# Side-chain edits in a minibinder for a molybdopterin dinucleotide-binding domain

The target was a molybdopterin dinucleotide-binding domain-containing protein from Candidatus Altarchaeales: MRMKLITARTLKQGMAMEESKISQTYQNICATGFLNEKDIAKSDMKEGELIKAKTAYGEVVVKCSKGVIDEGNLLIPMGPWANIIIGGNTNGTGMPDFKGIDVRISKTDEKILDVKEIIQKLKEK

The starting design was a 71-residue minibinder: HYSREEVIRFLKRIRREGDFSPEQRQIIQEMIIDLQFGDIRNAEINFYRLMDGPYNDEILEIEEVLLEFFD

The predicted pose of the binder on its target:
């Protein structure tokens, strides 16, 4: 399924985290792909299932969720999981253009990388 | 395992020496202040603000140290 990738800071990222397992909460918030309900309905994907998102820069596994987003777009919150697929290490010089990047999504049995694993993967790129 | 004081010294050194945007430098400074006042929770919130943004080798080094510290 061909989509356009959007990354943005979400409301949940800006809110204080109150739970005792902040790293798991961060993963749950950021390792999520938001899709329009109509795009989910056109696919074999279901809300809560894992999807693989692939761009020219790499691939990442995220949880499929309904979001308030236009058809044809995939939103992944700004953070380490989105960073895998939006461009490489920039030496802090700026963000790559992450608006309108082509992304392919498909259902997967692969697991979401945890916070430590995703950071290690970023180091290896 | 890092102590709070070791993390503060590390963050001060890397903030001074590393290549960071003004926003990244400010977040690192806020973390230093949080840790100096013993506000571990607010330091962790600011750490995730740093993780949300762009990365370089210095950012990844901070992330490794702080993930171990907060674990």
């Amino acid at each position: 399924m061909r989509m356009k990738l959007i990354t943005a800071r979400t409301l949940k990222q800006g809110m204080a985290m109150e739970e005792s397992k902040i790293s798991q909460t961060y993963q749950n918030i950021c390792a999520t792909g938001f899709l329009n309900e109509k795009d989910i309905a056109k696919s074999d994907m279901k809300e809560g299932e894992l999807i693989k998102a692939k761009t020219a820069y790499g691939e990442v596994v995220v949880k499929c969720s309904k979001g308030v987003i236009d058809e044809g777009n995939l939103l992944i919150p700004m953070g380490p999981w989105a960073n895998i697929i939006i461009g490489g290490n920039t030496n802090g010089t700026g963000m790559p253009d992450f608006k309108g990047i082509d992304v392919r999504i498909s259902k997967t049995d692969e697991k979401i990388l945890d916070v430590k694993e995703i950071i290690q993967k970023l180091k290896e790129k | 395992h890092y102590s709070r004081e070791e993390v503060i010294r590390f963050l001060k050194r890397i903030r001074r020496e590393g290549d960071f945007s003004p926003e990244q430098r400010q977040i690192i400074q806020e973390m230093i202040i949080d840790l100096q006042f013993g506000d571990i929770r607010n330091a962790e919130i600011n750490f995730y603000r740093l993780m949300d943004g762009p990365y370089n080798d210095e950012i990844l080094e901070i992330e490794e140290v702080l993930l171990e510290f907060f674990d």

The target site combined nonpolar surfaces (I22, Y26, P80, V115, I119 and L122) with basic residues, including R9, K116 and K123. Binder helix 3 lay against I22 and Y26, the following loop passed N83, and helix 4 ran along the target helix bearing I119. All structures here were computed rather than measured, and each binding outcome was a prediction drawn from a modeled interface.

## 1. D71->Q

Editing the binder's last residue, D71->Q, gave a predicted loss against the starting design. D71 had formed a salt bridge with target K116, which neutral glutamine cannot do. The missing charge was a plausible cause, though the variant could not be placed reliably.

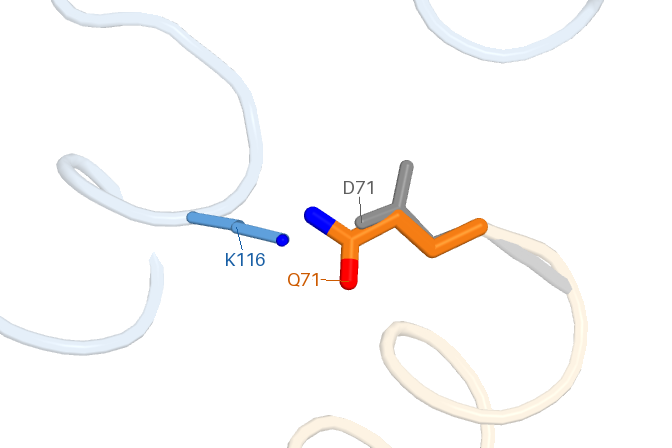
D71->Q overlaid on the earlier pose near target K116, with the old side chain gray, the new one orange and the target blue. Dashes in these pictures mark polar contacts in a single prediction; some don't hold up in repeat predictions, and the text doesn't count them.

## 2. Y55->F

Y55->F was predicted to impair binding. This loop tyrosine had rested against target N83, G88, N89 and L122 and hydrogen-bonded to the N89 backbone. Phenylalanine keeps the ring without the hydroxyl, suggesting that the hydroxyl mattered in this background, but the new contacts were uncertain.

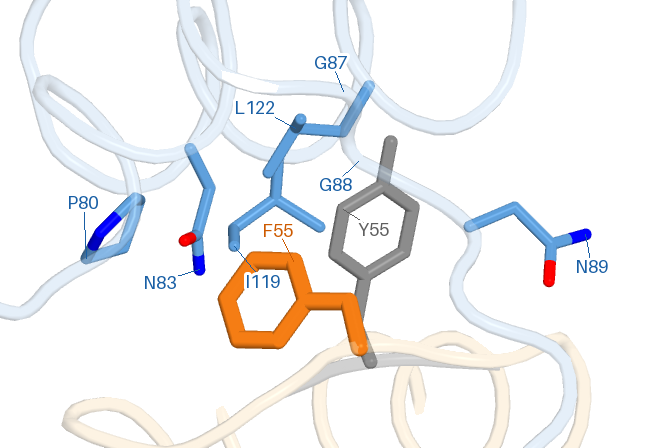
Y55->F beside target N83, G88, N89 and L122.

## 3. I45->V and Y48->K

Together, I45->V and Y48->K produced a predicted loss. In helix 3, I45 had made no consistent target contact, whereas Y48 had covered target M17, I22, S23 and Y26. Trading that broad ring for a flexible, charged chain was the likelier problem, although the edits were not separated and no dependable pose emerged.

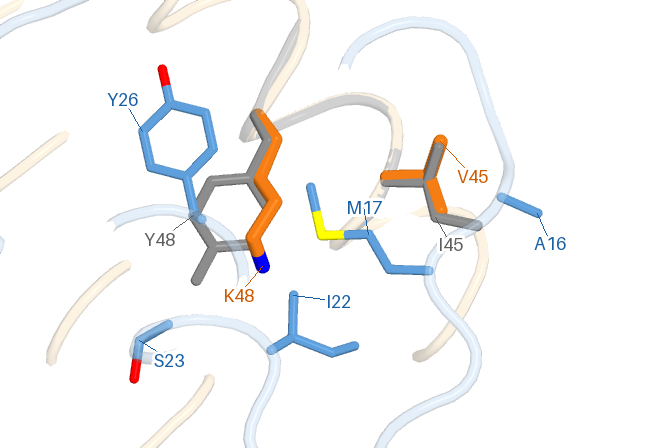
I45->V and Y48->K overlaid on the earlier pose near target M17, I22 and Y26.

## 4. D52->I and L60->V

A loss was also predicted for D52->I with L60->V. D52 had made a salt bridge with target R9 and hydrogen bonds to Q13 and Y26, while binder L60 had leaned on target L122 and K123. Isoleucine lacks polar groups and valine has less reach than leucine, so either edit could have hurt. The variant's placement was unresolved.

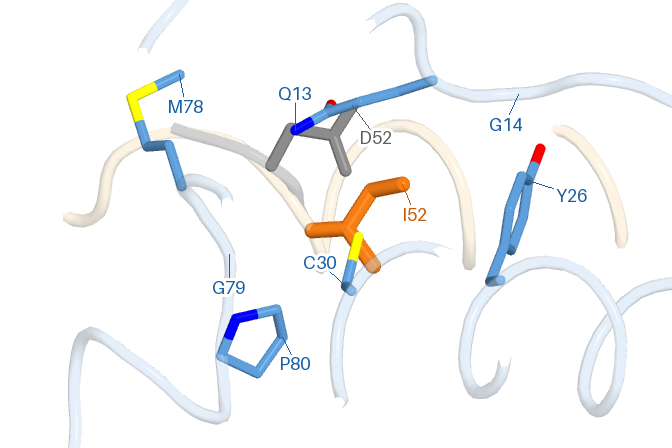
D52->I among target Q13, Y26, M78 and G79.

## 5. Y48->E

On its own, Y48->E was predicted to impair binding. The model gave no trustworthy position for the glutamate. A carboxylate is costly to remove from water, so it was probably a poor substitute for a ring lying against target M17, I22 and Y26.

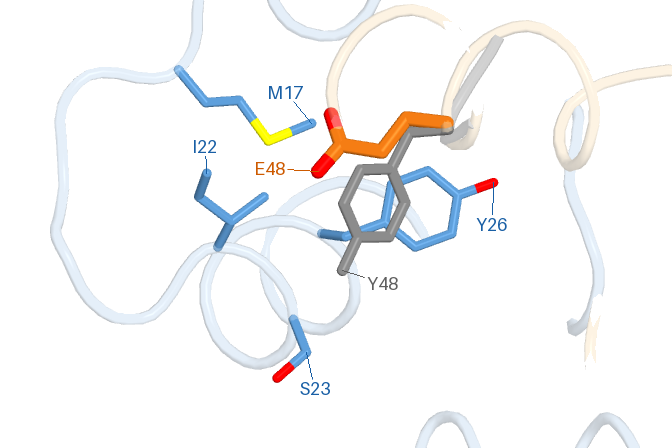
Y48->E overlaid on the earlier pose beside target M17, I22, S23 and Y26.

## 6. Y55->K and L60->P

Combining Y55->K with L60->P brought a predicted loss, leaving the start as the running best. Both original residues had touched target L122. Lysine removed the loop's aromatic ring, and proline, which lacks a backbone amide hydrogen, may have disrupted helix 4. The pose was uncertain, and neither edit could be singled out.

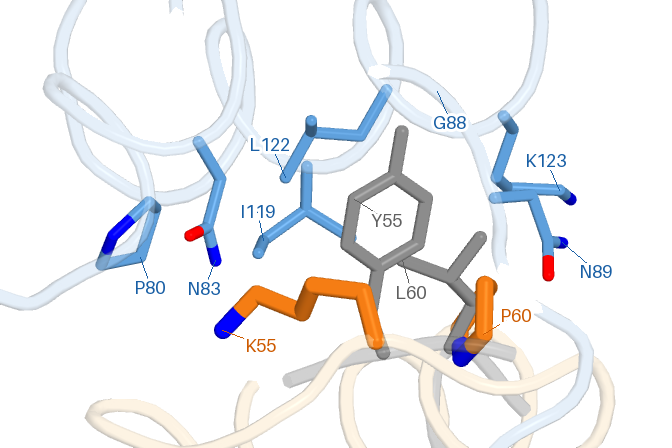
Y55->K and L60->P overlaid on the earlier pose near target N83, N89, L122 and K123.

## 7. F37->N and M51->L

F37->N with M51->L gave a predicted gain, and both edits were carried forward. Position 37, in helix 2, had no consistent target contact before or after. M51 had nestled against target Y26, P80, V115 and I119. L51 kept all but V115 and added a hydrogen bond from its backbone to Y26. The less flexible leucine may have suited this nonpolar patch, but neither edit was tested alone.

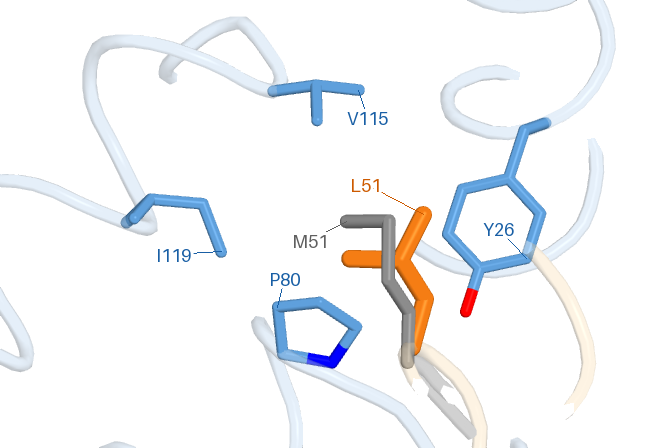
M51->L against target Y26, P80, V115 and I119.

## 8. Y55->I

Against the new running best, Y55->I was predicted to impair binding. Isoleucine retained contact with target N83 and a backbone-to-backbone hydrogen bond with T90, but gave up G88, N89 and L122. Binder Y48 and D52 also lost hydrogen bonds involving backbone atoms, so the smaller, branched residue may have shifted how helix 3 sat.

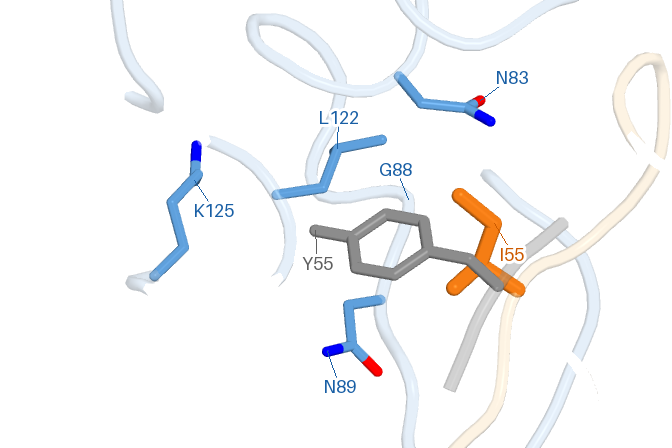
Y55->I near target N83, G88, N89 and L122.

## 9. E44->K and Y48->E

The pair E44->K and Y48->E caused a large predicted loss. Both original side chains had lain against target I22, and Y48 had also touched Y26 and hydrogen-bonded to the S23 backbone. The new contacts could not be assigned. Y48->E had already fared poorly alone, but in a different background, so the share due to E44->K remained unknown.

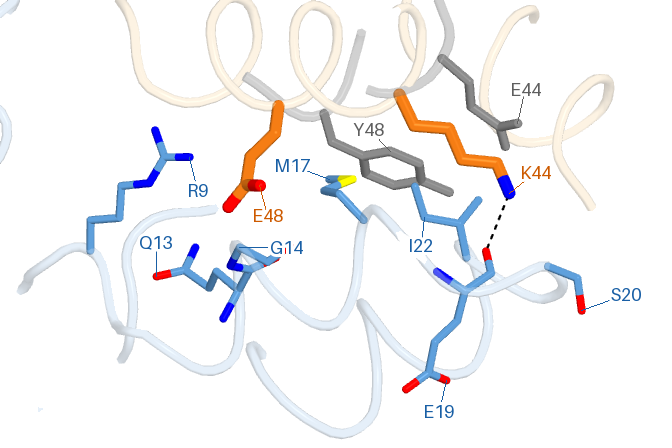
E44->K and Y48->E with target R9, M17, E19 and I22.

## 10. D52->M

D52->M was predicted to impair binding severely. Aspartate had paired with target R9 and hydrogen-bonded to Q13 and Y26, with its backbone also engaging Y26 and G79. Methionine offers no charge and little hydrogen bonding, a likely handicap here, though the variant had no reliable pose.

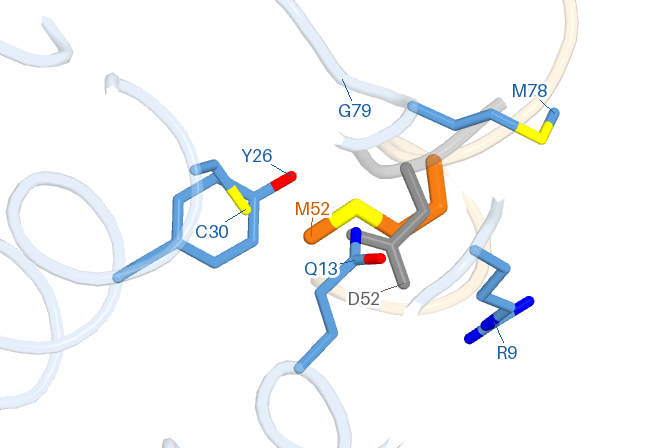
D52->M overlaid on the earlier pose among target R9, Q13, Y26 and G79.

## 11. D52->W

Another large predicted loss came with D52->W. Tryptophan could not reproduce the salt bridge to target R9, and its bulk may have been hard to accommodate near Y26 and G79. The placement was too uncertain to establish any crowding.

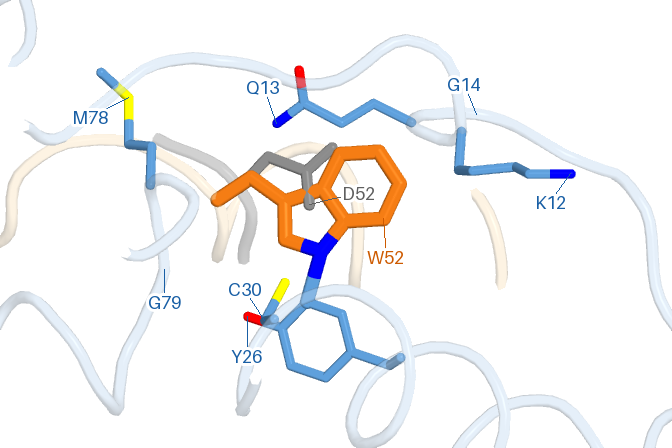
D52->W near target K12, Q13, Y26 and G79.

## 12. D52->N

D52->N gave a predicted loss, milder than with methionine or tryptophan. Asparagine has nearly the shape of aspartate and can hydrogen-bond, but has no charge to pair with target R9. Although its contacts were unresolved, the ordering suggested that small size and polarity helped and that the negative charge added something further.

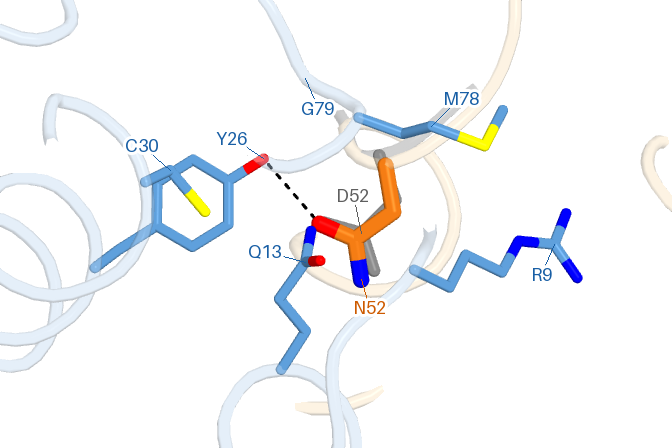
D52->N beside target R9, Q13 and Y26.

## 13. E44->D

Shortening a side chain with E44->D was predicted to impair binding greatly. E44 had rested on target I22, and D44 could not be placed with confidence. Since the charge was unchanged, reduced reach or aspartate's weaker helix preference might have contributed. The old contact alone did not explain so large an effect.

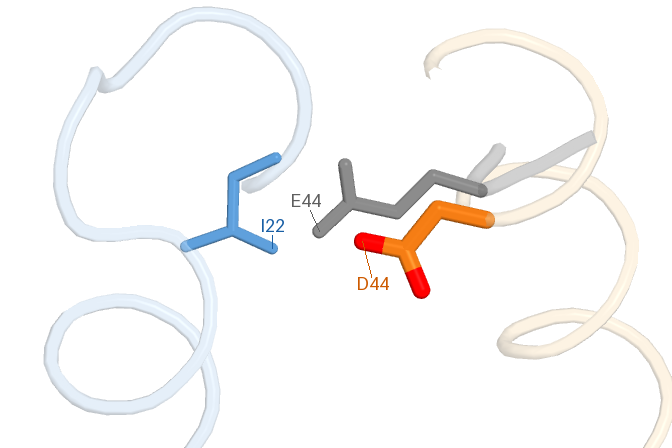
E44->D overlaid on the earlier pose next to target I22.

## 14. E63->A

E63->A was predicted to improve binding and joined the running best. From helix 4, both glutamate and alanine touched target I119. Alanine favors helices and may have spared the cost of holding a charge against a nonpolar side chain. Elsewhere, binder Y55 gained contact with target P80, while the binder-to-target contacts from I45 to M17 and L51 to Y26 disappeared, along with the hydrogen bond from Y48 to S23.

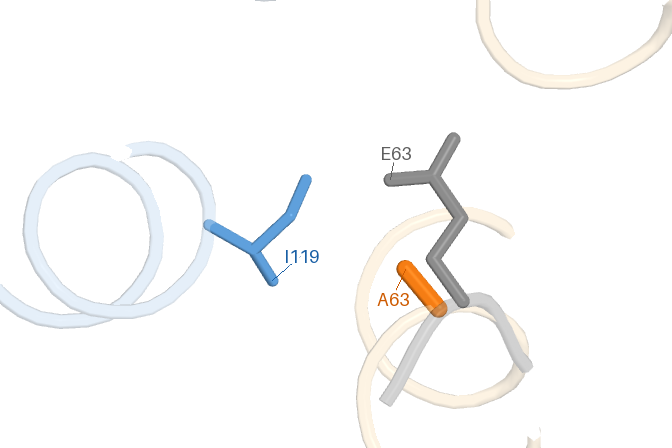
E63->A facing target I119.

## 15. D52->Q

The result for D52->Q was a predicted loss. Glutamine hydrogen-bonded to target T10 and touched M78, replacing aspartate's links to R9, Q13 and Y26. Binder E23 picked up a salt bridge with R9, and binder L51 left target P80. The new interactions apparently did not make up for the old ones.

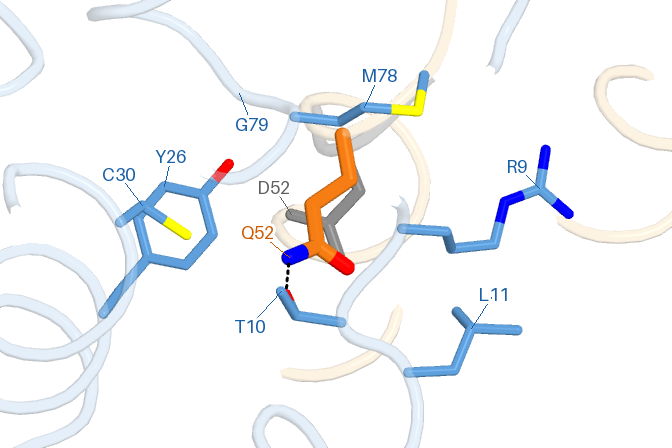
D52->Q among target R9, T10, Y26 and M78.

## 16. D52->M

With A63 now present, D52->M was again predicted to impair binding. Methionine lay against target Q13, M17 and Y26 without aspartate's polar bonds. Binder E23 again paired with target R9, but binder L51 lost P80, and binder R41 and Y55 lost hydrogen bonds to the target backbone. Nonpolar contact seemed an inadequate replacement for the carboxylate.

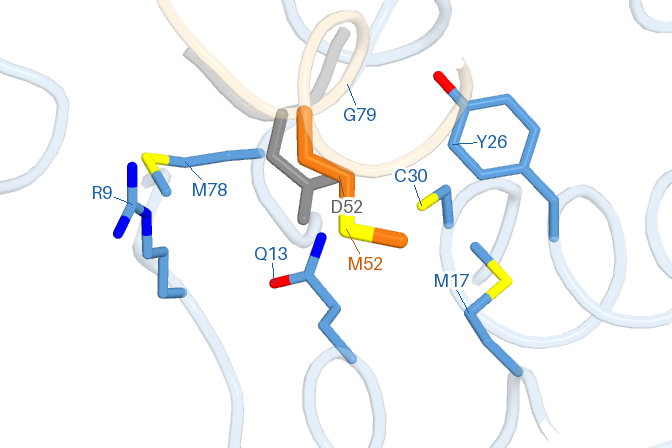
D52->M beside target R9, Q13, M17 and Y26.

## 17. D19->N and L67->W

Pairing D19->N with L67->W led to a predicted loss. Binder D19 had only grazed target G92, and N19 made no lasting contact. W67 met the same target residues as leucine (V115, K116 and I119), while binder D71 lost its salt bridge to K116. The larger ring may have disturbed that pair, though D19->N could not be excluded as a cause.

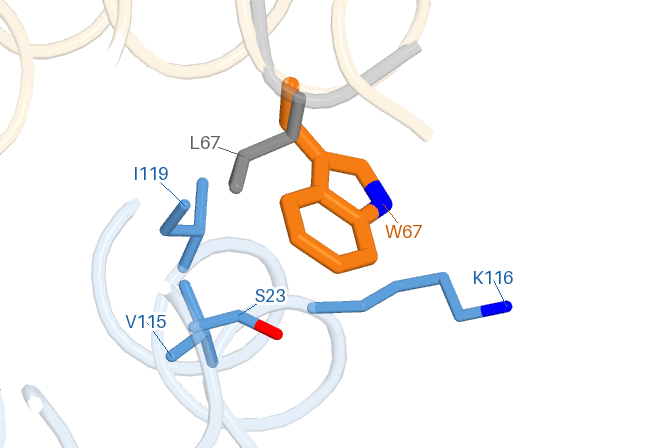
L67->W against target V115, K116 and I119.

## 18. L51->F and D52->L

L51->F and D52->L together were predicted to impair binding. F51 kept target P80 and added I119 and a backbone hydrogen bond with G79. L52 touched target R9 and Q13 and bonded to R9 through its backbone, but the salt bridge and side-chain hydrogen bonds were gone. The outcome matched the other replacements of D52, leaving phenylalanine's own effect unknown.

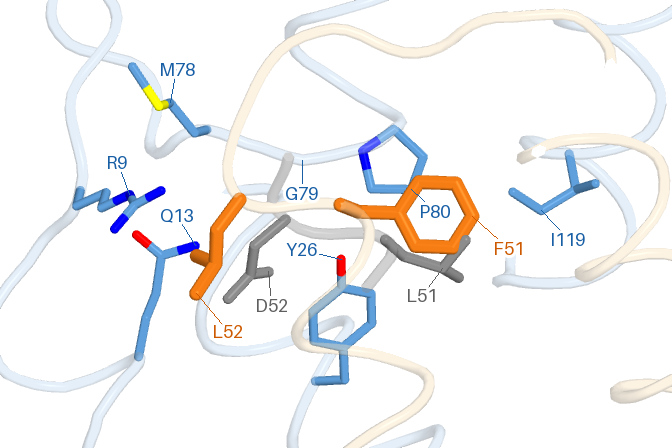
L51->F and D52->L near target R9, Q13, G79, P80 and I119.

## 19. Y55->I

In the background carrying A63, Y55->I gave a predicted gain and was kept. Isoleucine preserved contact with target P80 and L122, both suited to an aliphatic side chain, while giving up N83 and the backbone bond with T90. Binder I45 and L51 gained target A16 and I119, respectively. Binder E23 took over the salt bridge to target R9 from D52, which also lost its bond to Q13.

The same edit had been a predicted loss in variant 8, whose sequence differed only at position 63. E63->A may have settled the loop toward P80, where tyrosine's hydroxyl was less useful.

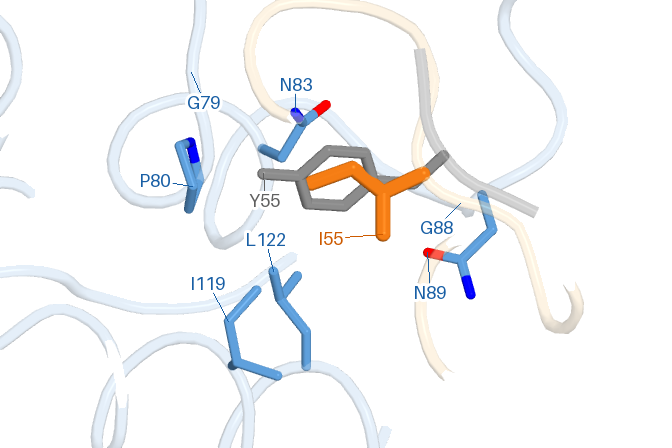
Y55->I with target P80, N83, I119 and L122.

## The best design and what the predictions favored

Variant 19 ranked best overall, with a large predicted gain over the start. It carried F37->N, M51->L, Y55->I and E63->A: HYSREEVIRFLKRIRREGDFSPEQRQIIQEMIIDLQNGDIRNAEINFYRLLDGPINDEILEIAEVLLEFFD

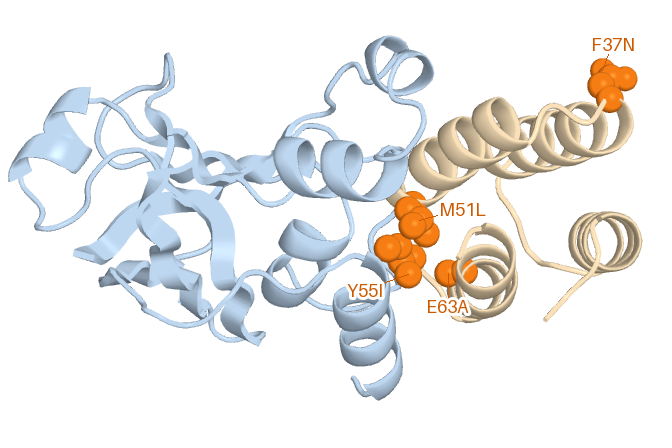
The final complex, with the target pale blue, the binder pale orange and side chains that differ from the start as orange spheres.

The predictions favored compact nonpolar side chains over target P80, I119 and L122, supplied by binder L51, I55, L60 and A63, with L67 extending the coverage to V115. Isoleucine at 55 was favored only alongside A63, and L51 was introduced only together with N37. In helix 3, the preferred arrangement kept aromatic Y48 across target M15, I22, S23, Y26 and V115, with binder R41, E44 and I45 gathered around I22.

Around that center, the favored design met basic target residues with acids: binder E23 with R9, D52 with K12, E64 with K123 and D71 with K116. D52 also hydrogen-bonded to target Y26, and aspartate outranked every replacement tried there, although those comparisons were made while its partner was R9.

The predictions argued against removing the charge at binder position 52 or 71, putting a charged residue at 48, or shortening E44. Valine or proline at 60 and tryptophan at 67 also appeared in predicted losses, but only in paired edits, so the case against them was weaker.